# Shaping a minibinder against a DUF924 family protein

The target was a DUF924 family protein from Gammaproteobacteria, or possibly one domain of it. Its binding site was mostly helical, mixing aromatic and aliphatic side chains with polar ones.

Target sequence: MMDDRTYLDVLDYWFRELTPQDWFVSGDKHDQQVRERFGTLLDKVSRGQCDKWKGAPRGRLALIIVLDQFPRHIFRAQGRAFATDTMAQKLTLEGIECGADKRLNFSEKHFFYMPLMHAENKALQAKSVEMFNGLVEEAQLIAQMASEHADIINTYQRFPYRNSALERPSTEEELKFLAKQNQ

Starting binder, a 66-residue helical miniprotein: SENEAKYYEALLILVNYYTRQLKEAEEAGDEEEYAKIAQEFVKQFNELQEAFDNDDDLSEFEELFQ

Predicted complex (target, then binder):
């Protein structure tokens, strides 16, 4: 439980405390926060001292973020910013091979694959394109699902599949719609 | 390439922005707002992909959500 909380601290910072704008816009405040909160953790992870985290998909993601993202903030404009890139790349490749990435959501997968985009290696760049093209397809499916839900609202002015839970009567047309979805 | 990286970043920001707003509209029970947000999401997704396919500058998409 204590070890789970430790890698969850990384994920909570990255995905809950930060906004999406924070991910790609560098600033002295963000850099200092990463340095103060996670500088010691980066040292430990770089020495292999948290390797057990990789046994969980989100624990592996946390290791990847610590090794790929944090040095770019802590050692901005220095060569040390890239010192642990190869370690992050290995975690990503092993994670893809064992299917750990398939347990992650859209945003988590993006950062899971980012070490490949950062790699000075032709084969890894090709793998990066493959994985990020998969994310483009996932985004397209998410948008299409939203459009389908909007079509339901445009047709019925509500979501008929909620009628039972809300104890509201279905119209004849809504019953036909619900019967089709159960097929 | 640099344009590909910007495309993936813009896509991540766009998906986060719209899925968060869709969830909020759903939780509020505001079906009309949900449909409006969903239509804008599809529109922005298609425009981003078209801009990338045309090798256009993608910086403006990152600014839309700042």
């Amino acid at each position: 439980m204590m070890d789970d909380r430790t890698y969850l601290d990384v994920l909570d910072y990255w995905f809950r405390e930060l906004t999406p704008q924070d991910w790609f816009v560098s600033g002295d405040k963000h850099d200092q926060q990463v340095r103060e909160r996670f500088g010691t953790l980066l040292d430990k992870v770089s020495r292999g001292q948290c390797d057990k985290w990789k046994g969980a998909p989100r624990g592996r993601l946390a290791l990847i973020i610590v090794l790929d993202q944090f040095p770019r903030h802590i050692f901005r404009a220095q060569g040390r910013a890239f010192a642990t890139d190869t370690m992050a790349q290995k975690l990503t490749l092993e994670g893809i091979e064992c299917g750990a990435d398939k347990r992650l959501n859209f945003s988590e997968k993006h950062f899971f694959y980012m070490p490949l985009m950062h790699a000075e290696n032709k084969a890894l760049q090709a793998k990066s394109v493959e994985m990020f093209n998969g994310l483009v397809e996932e985004a397209q499916l998410i948008a299409q699902m939203a459009s389908e839900h909007a079509d339901i609202i445009n047709t019925y002015q509500r979501f008929p599949y909620r009628n039972s839970a809300l104890e509201r009567p279905s119209t004849e047309e809504e019953l036909k719609f619900l019967a089709k979805q159960n097929q | 390439s640099e344009n590909e990286a910007k495309y993936y970043e813009a896509l991540l920001i766009l998906v986060n922005y719209y899925t968060r707003q869709l969830k909020e509209a759903e939780e509020a029970g505001d079906e009309e707002e949900y449909a409006k947000i969903a239509q804008e999401f599809v529109k922005q997704f298609n425009e981003l992909q078209e801009a990338f396919d045309n090798d256009d500058d993608l910086s403006e998409f990152e600014e839309l959500f700042q």

All structures and binding effects here were predicted, and none were measured. Each trial altered the best binder so far, called the parent sequence.

## Helix 2 and the core of helix 1

In trial 1, E31D with F65Y basically left predicted binding where it was. The binder's shorter Asp31 still reached target Ile153. Its Tyr65 kept a hydrogen bond to target Gln21, made through the backbone and so less dependent on the side chain. The parent sequence stayed.

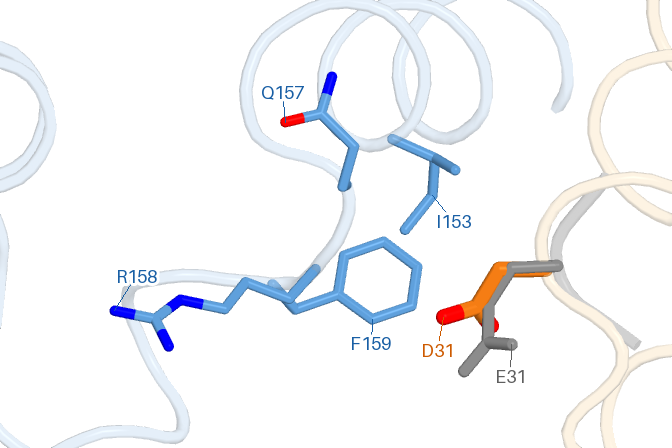
E31D near target Ile153, Gln157, Arg158 and Phe159, with the old side chain gray, the new one orange and target residues blue. Here and below, any dashes link polar atoms that lie close in one sampled model; the discussion ignores those that don't recur across predictions.

With the parent sequence as the baseline, Y34L and F45V in trial 2 sharply lowered predicted affinity. Binder Tyr34 had hydrogen-bonded to target His149 and rested against it and Phe159, whereas leucine held no stable contact. Binder Phe45 had covered target Ala139 and Gln140, but valine only grazed Gln140 and Ala143. Losing both rings probably left helix 2 poorly seated.

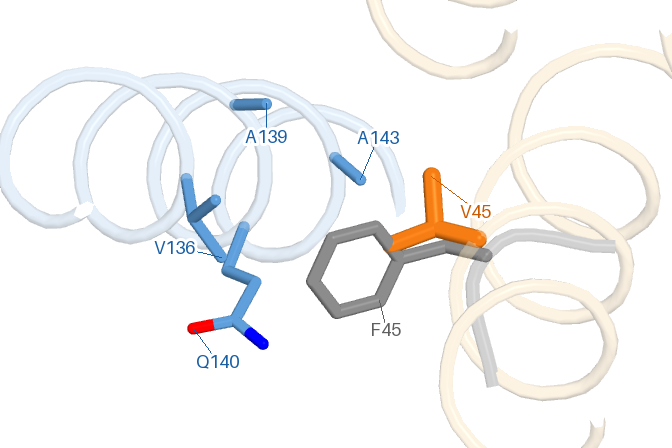
F45V near target Ala139, Gln140 and Ala143.

Trial 3 flagged L12I with E26Y as a large predicted affinity loss. Binder Leu12 had nestled among target Trp23, Phe24, Phe106, Ser107, His110 and Phe111; isoleucine, branching closer to the backbone, missed Phe111. Binder Tyr26 lay against target Phe159 and Arg162 and made a backbone hydrogen bond with the latter, but glutamate's salt bridge to Arg162 was gone. Either change could have been responsible.

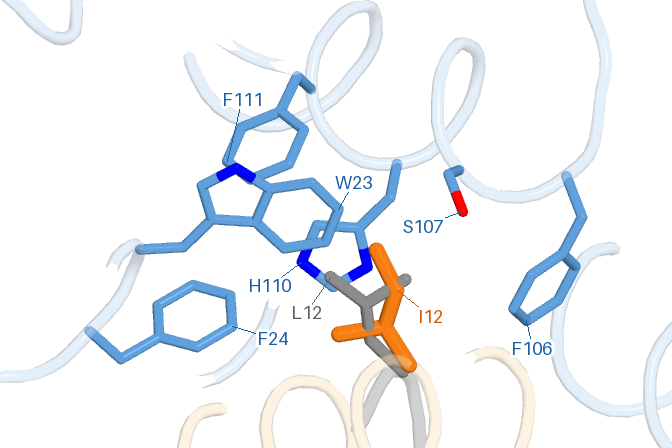
L12I among target Trp23, Phe24, Phe106, Ser107, His110 and Phe111.

Trial 4 evaluated L11R with L12M, and the result was a far looser predicted binder, which could not be placed reliably on the target. Binder Leu11 had sat against target Phe106, Val136 and Ala139, a nonpolar patch likely to resist arginine's charge. Methionine's own effect could not be separated.

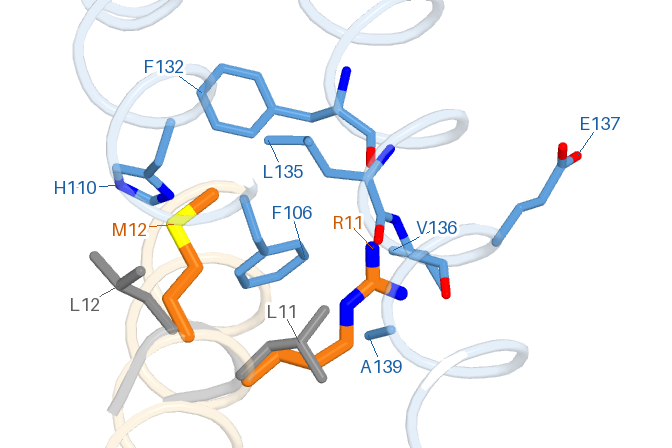
L11R and L12M, laid onto the earlier design's pose, near target Phe106, His110, Val136 and Ala139.

## The middle of the binding face

Y34W with F41N, assessed in trial 5, was predicted to underperform the parent sequence badly, again without a dependable pose. Tryptophan lacked the hydroxyl of binder Tyr34, a natural partner for target His149. Asparagine put a small polar group where binder Phe41 had covered target Ile142 and Ala143, plausibly a poor match for those nonpolar residues.

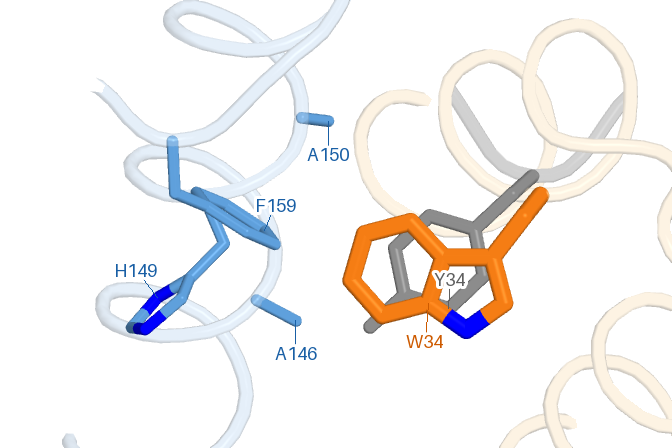
Y34W near target Ala146, His149, Ala150 and Phe159.

In trial 6, N16T with F45H barely moved predicted binding. Binder Thr16 still touched target Pro20 and Trp23 but gave up asparagine's hydrogen bond to Ser107. Binder His45 met target Gln140 and Ala143 instead of Ala139 and Gln140. New contacts, including a hydrogen bond from binder Arg20 to the backbone of target Phe15, may have compensated. The pair was not kept.

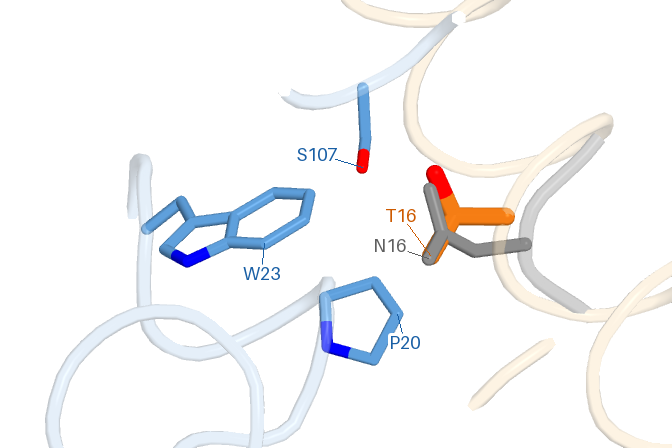
N16T beside target Pro20, Trp23 and Ser107.

Against the same baseline, E32I and F41Q in trial 7 greatly lowered predicted affinity. Binder Glu32 had only brushed target Ile153, and isoleucine made no lasting contact. Binder Gln41 kept target Ala143 but lost Ile142. Since position 32 had contributed little contact, the missing phenylalanine was the likelier cause.

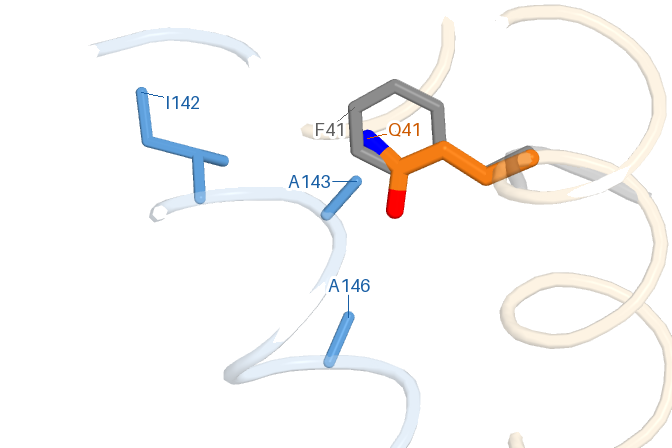
F41Q facing target Ile142, Ala143 and Ala146.

## The start of helix 1 and its partners on helix 2

Trial 8 flagged Y8H with L11S as a steep predicted loss, and no trustworthy pose emerged. Binder Tyr8 had spanned target Met117, Phe132 and Val136, next to the patch under binder Leu11. Making both residues smaller and more polar probably removed too much hydrophobic surface.

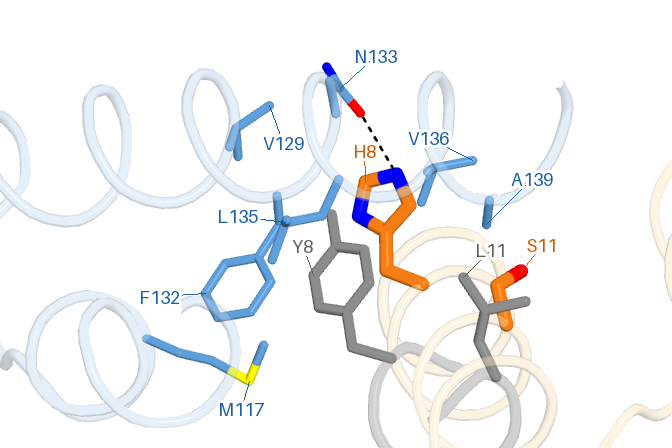
Y8H and L11S near target Met117, Phe132, Val136 and Ala139.

Y7K with Y8M, evaluated in trial 9, gave a much looser predicted binder. Binder Lys7 lost tyrosine's contact with target Val136, and binder Met8 only skimmed Phe132, Asn133 and Val136. Binder Leu12 also traded target Trp23 for Phe132 and Leu135, suggesting that helix 1 sat differently without the two tyrosines.

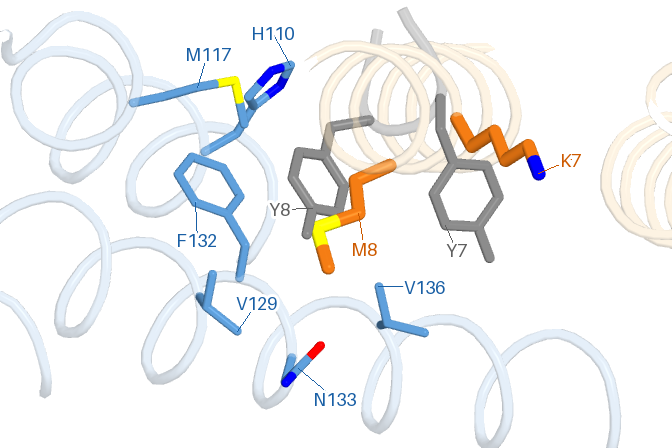
Y7K and Y8M near target Met117, Phe132, Asn133 and Val136.

E4R with A35I, assessed in trial 10, outperformed the parent sequence in predicted binding. Binder Arg4 reached target Val129, where glutamate had held no stable contact. Binder Ile35 kept alanine's contacts with target Ala150 and Ile153 and added Asn154. Binder Tyr8 also gained a hydrogen bond to target Asn133, and binder Tyr34 settled against Ala150 and Ile153. Fuller packing at both ends of the site may explain the gain, though neither change was tested alone. This became the parent sequence.

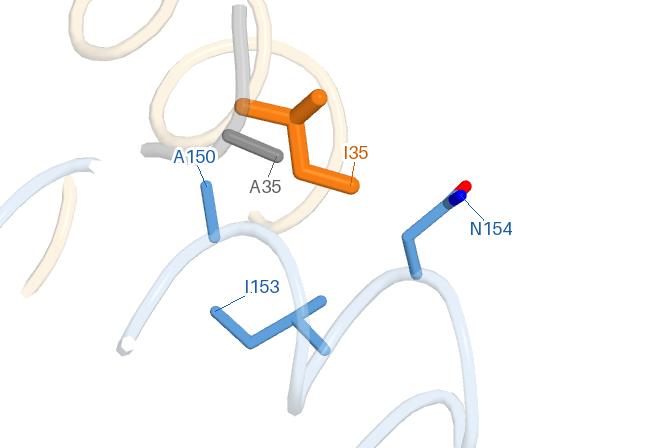
A35I against target Ala150, Ile153 and Asn154.

In trial 11, E9Q with V42K pushed predicted binding neither up nor down. Binder Gln9 leaned on target Phe24 as glutamate had, so that contact apparently needed no charge. Binder Lys42 gave up valine's contact with target Ala143 and only grazed Ser147. Neither change was carried forward.

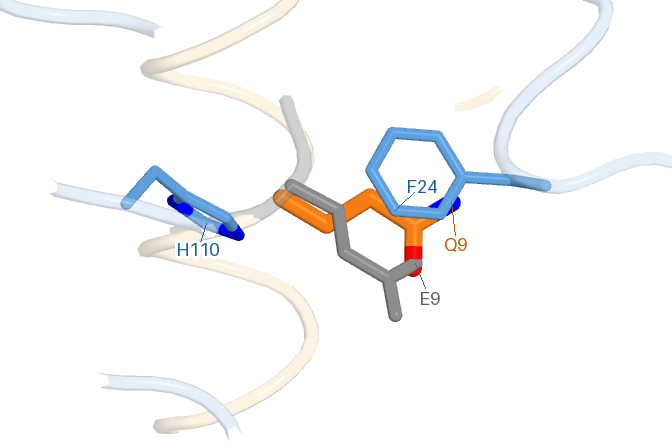
E9Q beside target Phe24 and His110.

Relative to the parent sequence, Y8Q and F41M in trial 12 lowered predicted affinity greatly. Binder Gln8 kept Val136 and the Asn133 hydrogen bond on the target but lost Met117 and Phe132. Binder Met41 retained target Ala146 while losing Ile142 and Ala143. The pose shifted, separating binder Arg4 and Tyr7 from their partners. Flexible side chains apparently could not replace both rings at once.

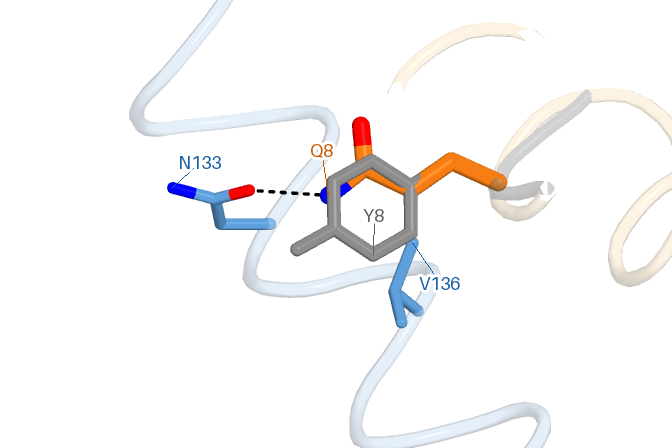
Y8Q near target Asn133 and Val136, with the old binder laid onto the new pose.

## Around target Pro20 and Phe24, and across to Val136

Trial 13 flagged N16Y with E62F as a predicted affinity gain. Binder Tyr16 stayed against target Pro20 and Trp23, without the Ser107 hydrogen bond. On helix 3, binder Phe62 covered target Phe24 and Val25, where glutamate had made no lasting contact. Binder Tyr17 also reached Pro20, while binder Phe65 lost its bond to target Gln21. The added nonpolar contact plausibly outweighed the lost hydrogen bonds, and both changes entered the parent sequence.

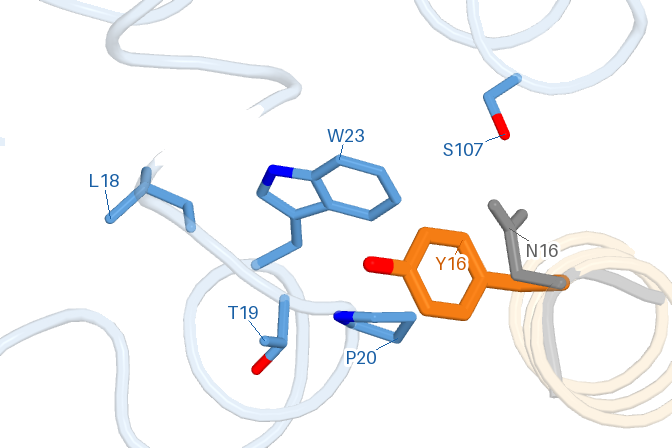
N16Y near target Pro20, Trp23 and Ser107.

Trial 14 evaluated Y8M with F45L, and the binder was predicted to be about as tight as the parent sequence, which stayed. Binder Met8 lost target Met117 and the Asn133 hydrogen bond but lay against Phe132, Leu135 and Val136. Binder Leu45 only brushed target Ala139, Gln140 and Ala143. Neither ring was therefore essential here. Y8M may have fared differently in trial 9 because Tyr7 was also replaced, or because that parent sequence lacked the later changes.

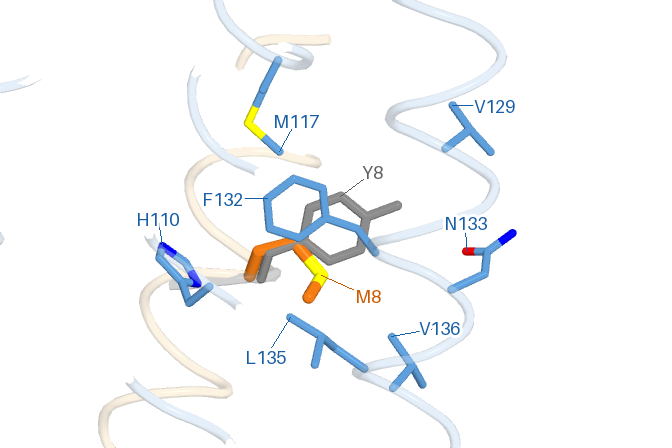
Y8M near target Met117, Phe132, Asn133, Leu135 and Val136.

E9Q with V42K, reassessed on the updated parent sequence in trial 15, again performed like it in predicted binding. Binder Gln9 kept target Phe24, while binder Lys42 exchanged Ala143 for a glancing contact with Ser147. The pair was not adopted.

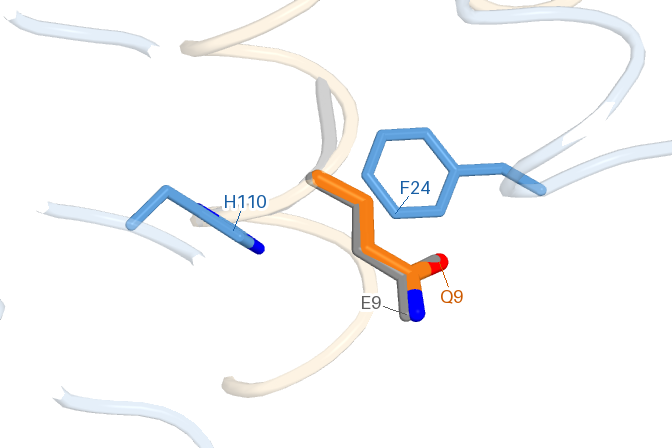
E9Q next to target Phe24 and His110.

## What this target wants from a binder

The best design carried E4R, N16Y, A35I and E62F. It was predicted to bind better than the starting binder, through a confidently modelled interface.

Final sequence: SENRAKYYEALLILVYYYTRQLKEAEEAGDEEEYIKIAQEFVKQFNELQEAFDNDDDLSEFFELFQ

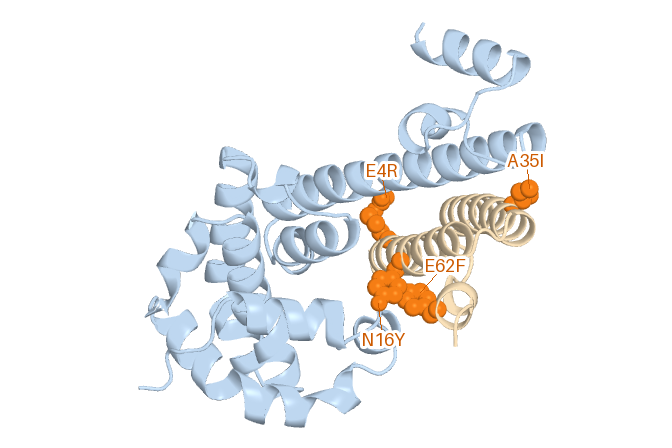
The final complex, with the target pale blue, the binder pale orange and side chains that differ from the start as orange spheres.

The predictions favored a broad hydrophobic face. On binder helix 1, that meant leucines at 11 and 12 around target Phe106, with Tyr7 and a large, mostly nonpolar residue at 8 (tyrosine or, in one setting, methionine) against target Val136. On helix 2, they favored Tyr34 at target His149 and Phe41 over Ile142 and Ala143. Every variant replacing binder Leu11, Leu12, Tyr34 or Phe41 fared far worse, although each carried a second change.

At the edges, the predictions favored larger side chains that extended the packing: binder Arg4 with Ile35, and Tyr16 with Phe62, each supported only as a pair. Binder Glu26 seemed worth keeping opposite target Arg162. Positions 9, 31, 42 and 65 tolerated the substitutions tried, and 45 accepted histidine or leucine. The predictions argued against polar or charged residues at 11 and 41, and against stripping out both Tyr7 and Tyr8.